# Minibinder variants against Lactonifactor isopentenyldiphosphate isomerase

The target is isopentenyldiphosphate isomerase from Lactonifactor.

Target sequence: MEKLEILQEDGAKTGVVMERYEAHMAGALHGVIRVYVTRIREGHLEFLIQKRSRSKASYPGYYDTACAGHIDAGDCAVQTAVREMKEELGILAQPGDLTYLFCQSNDWLETSGEKAFTDYERDTIFWYQKPVITEKLVLQKEEVESVAWYDAGELEIWAKRKDSHISFTSREFARVLSKINNLLRQAEKKES

Starting binder: DDDDDDYFDEEADEAFEELENIMNEAWKLLQRLSPFMSPETAQELQEYFMRVHDEIMNELEAQ

Modelled complex:
């Protein structure tokens, strides 16, 4: 049974804990982590993109960042990201392997049966750039149908399409890409 | 259209990018130090870091 801390707009805990379904139906702000996984291949930045399992309650079969999950009550964002990377993808990350990029609030209009509600999330966005051997990944089939690498430029175009079937927005991706490119440029300056 | 505005924007952008990199290095050090702290202290410092980071970056991006 998944229980979530309900948050204030600034991310502070309210002291209220709800089951996931209850938090979604109430439109209560709760924490989520999202992890963008990248590599450089032949000079090109690529992102590991998952295809969500078709058994997922929300956005079944959509394409999403490599890893995402709700922050359970009593947990923190970094440990949640480490756990979800292992559980969804089989990637054994250390907290220091995760670069913090930014936090954002999102509200998603969802349907459950015929009833609409707001899924109100505070997303903590991380970046993972340690080498990933795709063939050695162990996918949690209940969560992840498949993964593949996509060129960053192709993803920018894809995320802007009207019927993209991507569960992250072009605005989120643009912000992620801008921050990653800056950090990569800074790393190159140090090496020269 | 104003050359002075372009110059200030470029200098501010470079400083912003450098600050973002410095914050990232500080984040990495915080993670390396966290095992030497109580779990509660480590979590509080991570949350404080993220809040300060976002407040600075949001202010600069609003320019």
């Amino acid at each position: 049974m998944e229980k979530l801390e309900i948050l204030q707009e600034d991310g502070a805990k309210t002291g209220v804990v709800m089951e996931r379904y209850e938090a979604h139906m109430a439109g209560a702000l709760h924490g989520v982590i999202r992890v963008y996984v990248t590599r450089i291949r032949e000079g090109h930045l690529e992102f590991l993109i998952q295809k969500r399992s078709r058994s997922k309650a929300s956005y079944p079969g959509y394409y999403d960042t490599a890893c995402a999950g709700h922050i359970d009550a009593g947990d923190c964002a970094v440990q949640t990201a480490v756990r979800e990377m292992k559980e969804e993808l089989g990637i054994l990350a250390q907290p220091g392997d995760l670069t913090y990029l930014f936090c954002q609030s999102n509200d998603w209009l969802e349907t459950s049966g015929e009833k609409a509600f707001t899924d109100y999330e505070r997303d903590t966005i991380f970046w993972y750039q340690k080498p990933v051997i795709t063939e050695k990944l162990v996918l949690q089939k209940e969560e992840v149908e498949s993964v593949a690498w996509y060129d960053a430029g192709e993803l920018e175009i894809w995320a802007k399409r009207k019927d993209s079937h991507i569960s992250f927005t072009s605005r989120e991706f643009a912000r992620v890409l801008s921050k990653i490119n800056n950090l990569l440029r800074q790393a190159e300056k140090k090496e020269s | 259209d104003d050359d002075d505005d372009d110059y200030f924007d470029e200098e501010a952008d470079e400083a912003f990018e450098e600050l973002e990199n410095i914050m990232n290095e500080a984040w990495k050090l915080l993670q390396r130090l966290s095992p030497f702290m109580s779990p509660e202290t480590a979590q509080e410092l991570q949350e404080y870091f993220m809040r300060v980071h976002d407040e600075i970056m949001n202010e600069l991006e609003a320019q």

Every structure and outcome here is a computed prediction, not a laboratory measurement.

## Along the target's C-terminal helix

The first variant changes binder E to G at position 17 and E to Y at position 61. E17 touches target N182 and forms a salt bridge with R185, while E61 pairs with target R175 and K179. The predicted affinity roughly equals that of the starting design, which is retained. Both residues lose their salt bridges, but binder E14 gains one with target K189, perhaps compensating.

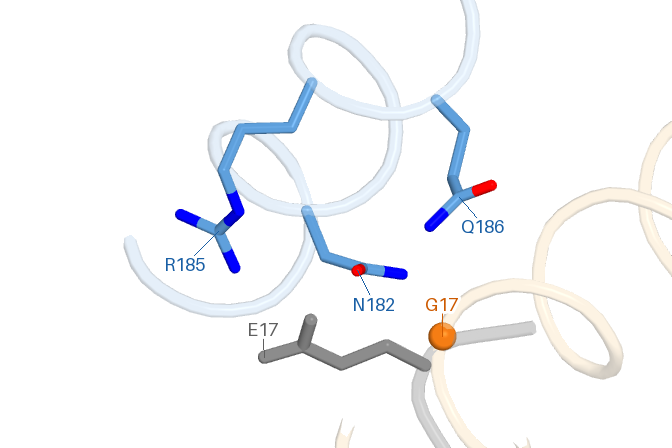
E to G at position 17 near target N182, R185 and Q186, with the old side chain gray, the new one orange and target residues blue. These views use one predicted model apiece and draw its polar contacts as dashes; the discussion ignores those that don't recur across predictions.

Next come E to I at position 18, which grazes target Q186, and N to R at position 24, which rests against target L183. Following these substitutions, predicted binding is greatly reduced. The binder has no reliable placement, so the cause is uncertain, though a long, charged arginine may suit this leucine poorly.

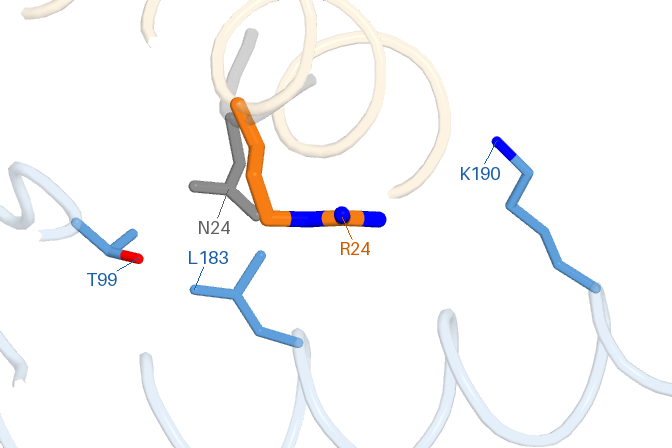
N to R at position 24, with target T99, L183 and K190.

Another variant has E to L at position 18 and F to V at position 49, where the original residues only brush target Q186 and Y100, respectively. Carrying these, the binder is predicted to be impaired in binding. Neither new residue holds a contact. Binder D54 gains a salt bridge to target R122 but loses contacts with Y100 and C103, and binder N58 releases target R175, suggesting that the second helix shifts.

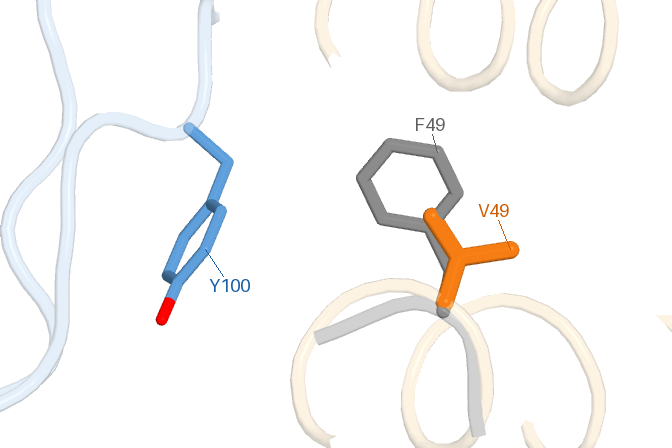
F to V at position 49, with target Y100.

E to K at position 20 is paired with N to F at position 24. E20 forms a salt bridge with target K179 and a hydrogen bond with N182; N24 lies against target L183. The pair is likely a major setback. No dependable pose emerges, but repulsion from target K179 and crowding by the phenylalanine are both plausible.

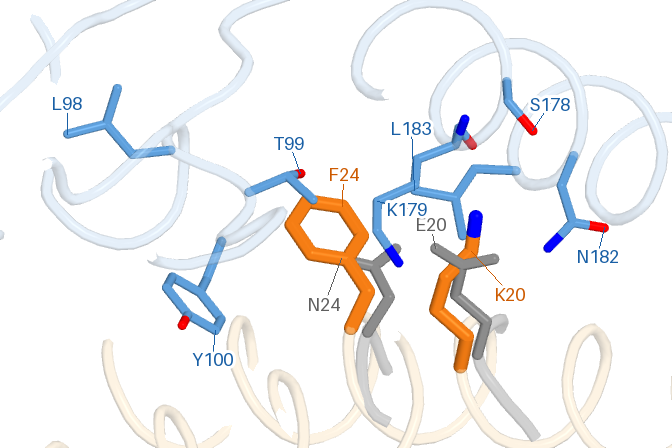
E to K at position 20 and N to F at position 24, overlaid on the earlier pose, with target residues including T99, K179 and L183.

Consider E to Q at position 20, Q to L at position 31 and Q to D at position 43. The old residues touch target K179 and N182, P95 and G96, and C76, respectively. The combination is predicted to help binding and becomes the best design so far. Binder Q20 trades the salt bridge for a hydrogen bond to the target K179 backbone, keeps N182 and reaches L183. Binder L31 retains target G96, and D43 retains C76. A neutral amide may suit the partly nonpolar site at position 20, although the three effects cannot be separated.

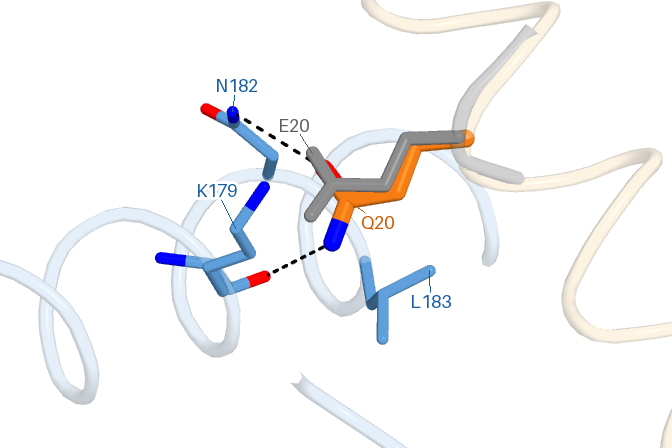
E to Q at position 20, with target K179, N182 and L183.

On that background come E to Q at position 18, which skims target Q186, and Q to W at position 20, which meets target K179, N182 and L183. The modelled affinity falls far below that of the best design so far. Binder Q18 has no lasting contact, while W20 keeps the hydrogen bonds and also reaches target L101. These contacts do not explain the drop.

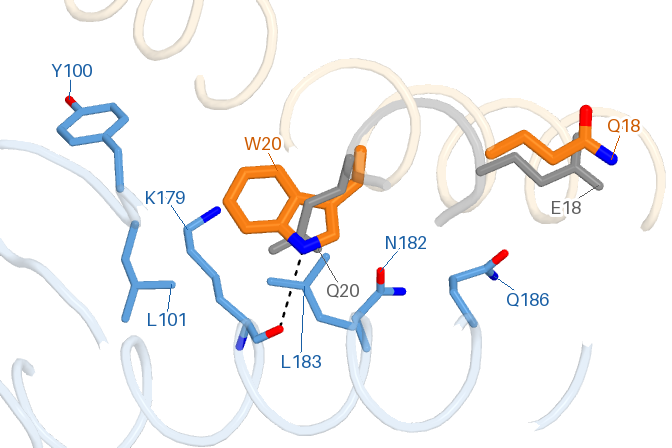
Q to W at position 20 and E to Q at position 18, with target residues including L101, K179, N182 and Q186.

## Around target Y100

E to Y at position 47, which has no stable contact, accompanies M to V at position 50, which lies on target Y100. With these substitutions, computed binding is sharply reduced. Binder Y47 reaches target G11 and A12, and V50 still touches Y100, but binder D54 loses its hydrogen bond to the target C103 backbone. Short, branched valine may cover the ring less well than flexible methionine.

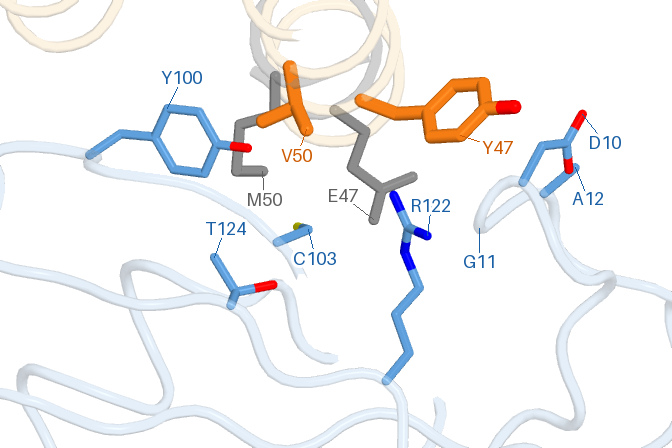
E to Y at position 47 and M to V at position 50, with target residues including G11, A12, Y100 and C103.

The next variant has F to A at position 49, marginally in contact with target Y100, and M to Q at position 50, seated against that ring. This binder is predicted to be severely impaired and finds no convincing pose. Removing hydrophobic surface from adjacent positions may weaken both the interface and the binder's own packing.

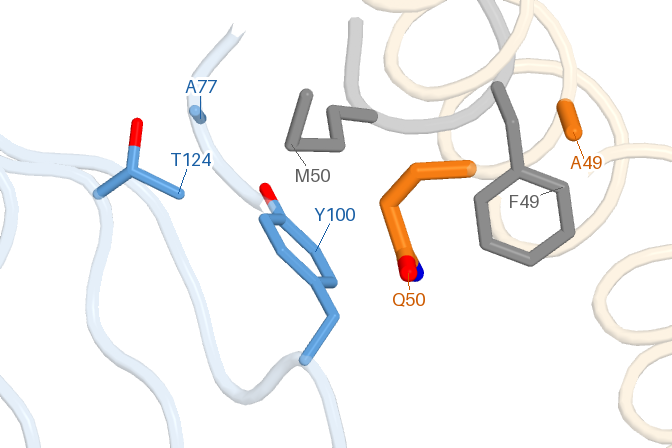
F to A at position 49 and M to Q at position 50, with target A77, Y100 and T124.

## The target's G74 loop and L183

E to A at position 17 comes with P to K at position 39. E17 now touches target N182 and Q186 and pairs with R185, while P39 has no persistent contact. The pair is likely an improvement and is carried forward. Binder A17 keeps the packing without the salt bridge, and K39 hydrogen-bonds to the target G74 backbone. That new bond, or alanine's preference for helices, could account for the gain.

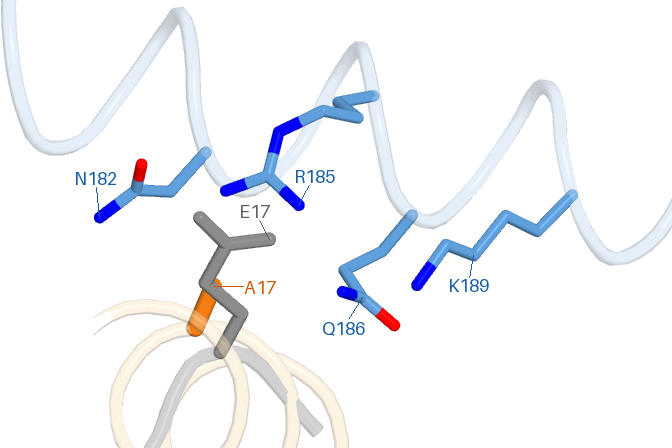
E to A at position 17, with target N182, R185, Q186 and K189.

Take N to L at position 24, beside target L183, and D to W at position 43, beside target C76. Together they are predicted to hurt binding badly. Binder L24 adds target T99, and W43 adds K13 and D75. However, binder A17 loses target N182 and Q20 loses its bond to the K179 backbone, so the added bulk may displace the first helix.

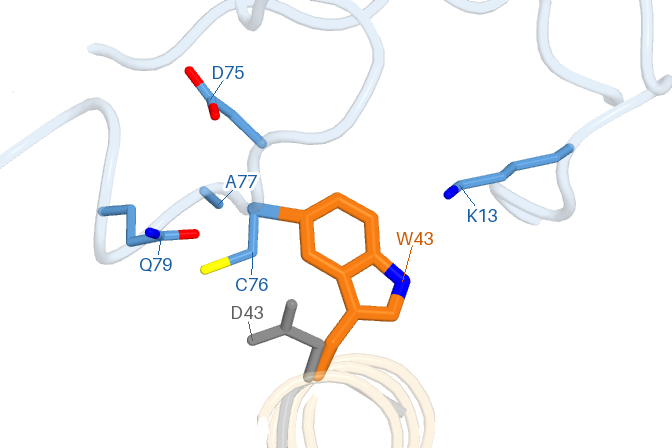
D to W at position 43, with target residues including K13, D75 and C76.

N to K at position 24, against target L183, is combined with K to R at position 39, bonded to target G74. The expected affinity trails that of the best design so far. Binder K24 adds target T99, while R39 keeps G74 and gains a salt bridge to D75 and a hydrogen bond to Q79. Since those additions look favorable, a poor fit at position 24 is the likelier cause.

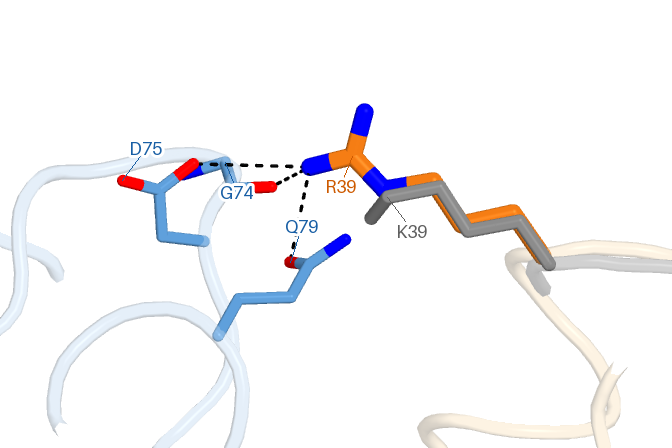
K to R at position 39, with target G74, D75 and Q79.

L to I at position 30 and T to D at position 41 alter residues with no regular target contact. Following these substitutions, predicted binding is enhanced, and this becomes the best design so far. Neither new residue engages the target either, so contacts offer no explanation; the effect may lie within the binder's fold.

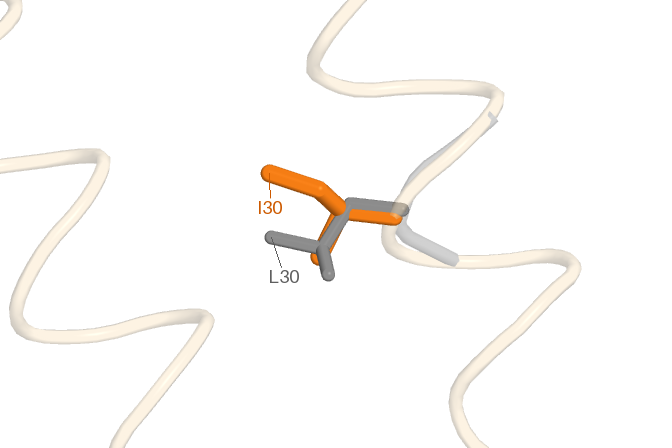
L to I at position 30, with no target residue near enough to draw.

N to L at position 24 is now paired with K to L at position 39, replacing the residues that meet target L183 and G74. Carrying both, the binder is heavily impaired in predicted binding. Binder L24 again touches target T99 and L183, but L39 cannot supply the side-chain hydrogen bond. Despite new contacts elsewhere, binder E14 loses target R185 and Q186, and Q20 loses its bond to N182, again suggesting a displaced first helix.

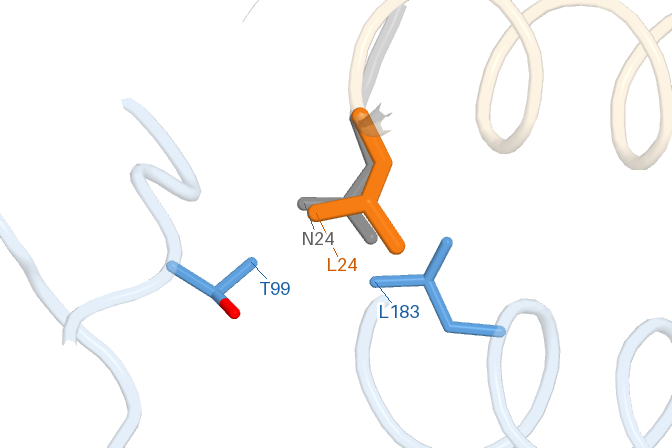
N to L at position 24, with target T99 and L183.

## The target's T99 strand and neighboring helix

E to K at position 47, normally free of steady contacts, joins F to W at position 49, at the fringe of target Y100. The pair is likely a setback. Binder K47 grazes the like-charged target K13, and W49 holds no contact. Binder K28 also loses its hold on target G96 and T99, perhaps because the larger ring disturbs packing between the binder's helices.

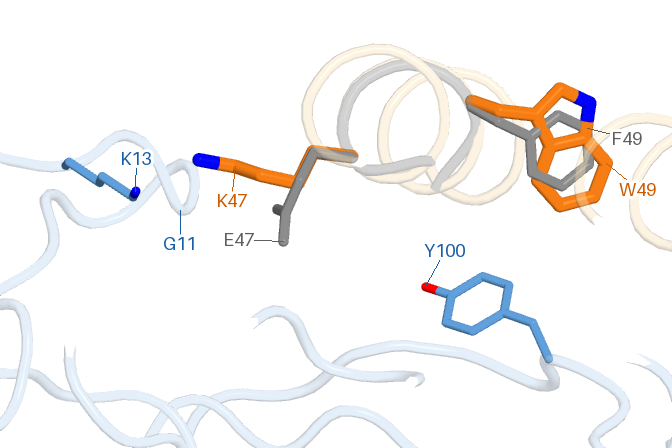
E to K at position 47 and F to W at position 49, with target G11, K13 and Y100.

Now take N to S at position 24, against target L183, and D to A at position 54, which hydrogen-bonds to target Y100 and the C103 backbone. These are predicted to hurt binding greatly. Both smaller residues scarcely reach the target, and binder K28 and E14 lose hydrogen bonds too. New contacts from binder M50, R51 and N58 apparently cannot replace what is lost.

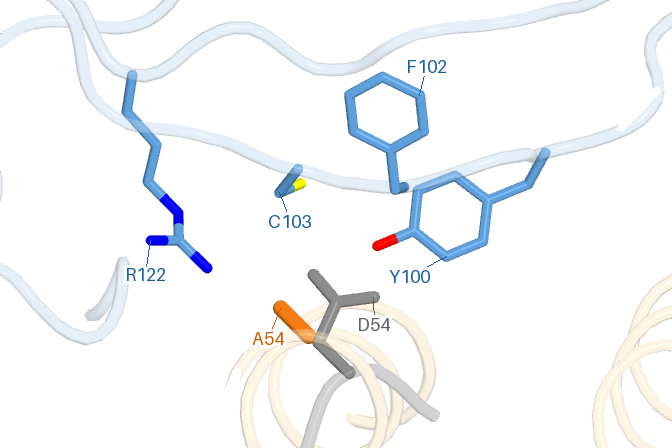
D to A at position 54, with target Y100, F102, C103 and R122.

E to D at position 25 accompanies K to F at position 28. E25 pairs with target K190, and K28 hydrogen-bonds to target T99 and the G96 backbone. The predicted affinity about matches that of the best design so far, which stays in place. Binder D25 preserves the salt bridge, and F28 lies against target G96, L98 and T99, so packing may make up for the hydrogen bonds.

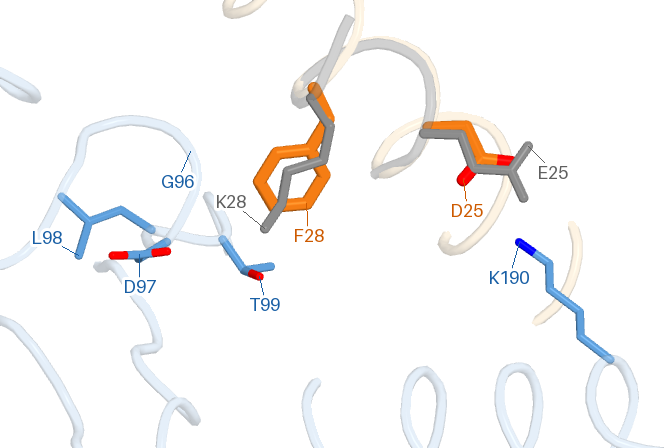
E to D at position 25 and K to F at position 28, with target residues including G96, L98, T99 and K190.

Q to I at position 20 is tried with N to D at position 21. Q20 hydrogen-bonds to target K179 and N182, and N21 rests on target Q186. Following these substitutions, modelled binding is reduced. Binder D21 gains a salt bridge to target K190, but I20 only packs against N182 and L183, and binder E14 and A17 lose contacts. The missing amide may loosen this stretch of helix.

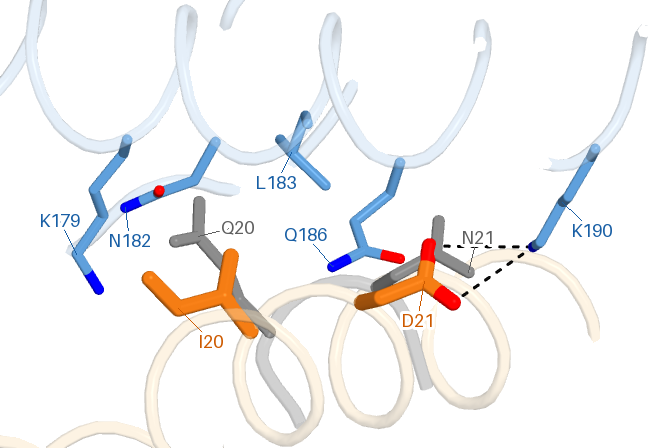
Q to I at position 20 and N to D at position 21, with target K179, N182, L183, Q186 and K190.

## What the target favors

The best design overall is predicted to bind far better than the start. It carries A17, Q20, I30, L31, K39, D41 and D43.

Final binder: DDDDDDYFDEEADEAFAELQNIMNEAWKLILRLSPFMSKEDADELQEYFMRVHDEIMNELEAQ

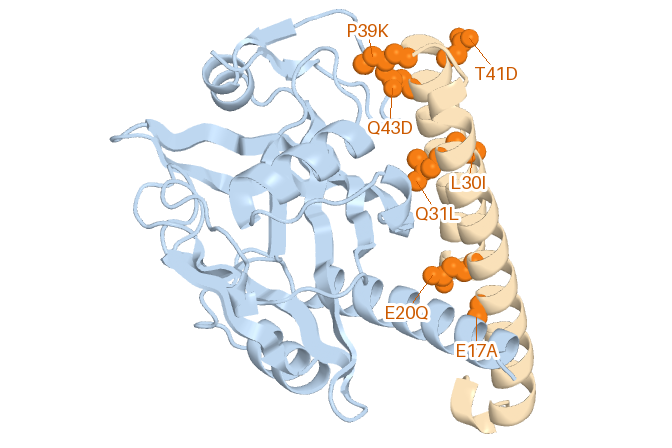
The final complex, with the target pale blue, the binder pale orange and substituted side chains as orange spheres.

The predictions favor a nonpolar center: binder W27 against target V78, T99, Y100 and F126, with binder M50 and H53 also covering Y100. Hydrogen bonds surround it, from binder D54 to target Y100 and C103, Q20 to K179 and N182, N58 to R175, and K39 to G74. Acidic binder residues at positions 14, 25 and 61 meet the basic side chains of the target's C-terminal helix. Alanine suffices at position 17, and position 28 appears to accept lysine or phenylalanine.

The predictions also favor keeping binder N24, E18, F49 and M50. Every variant altering one of them fares worse, though always alongside another substitution. The same caveat applies to avoiding lysine or large hydrophobic residues at position 20 and alanine at position 54. Extra contacts alone are a poor guide, particularly when they cost existing hydrogen bonds.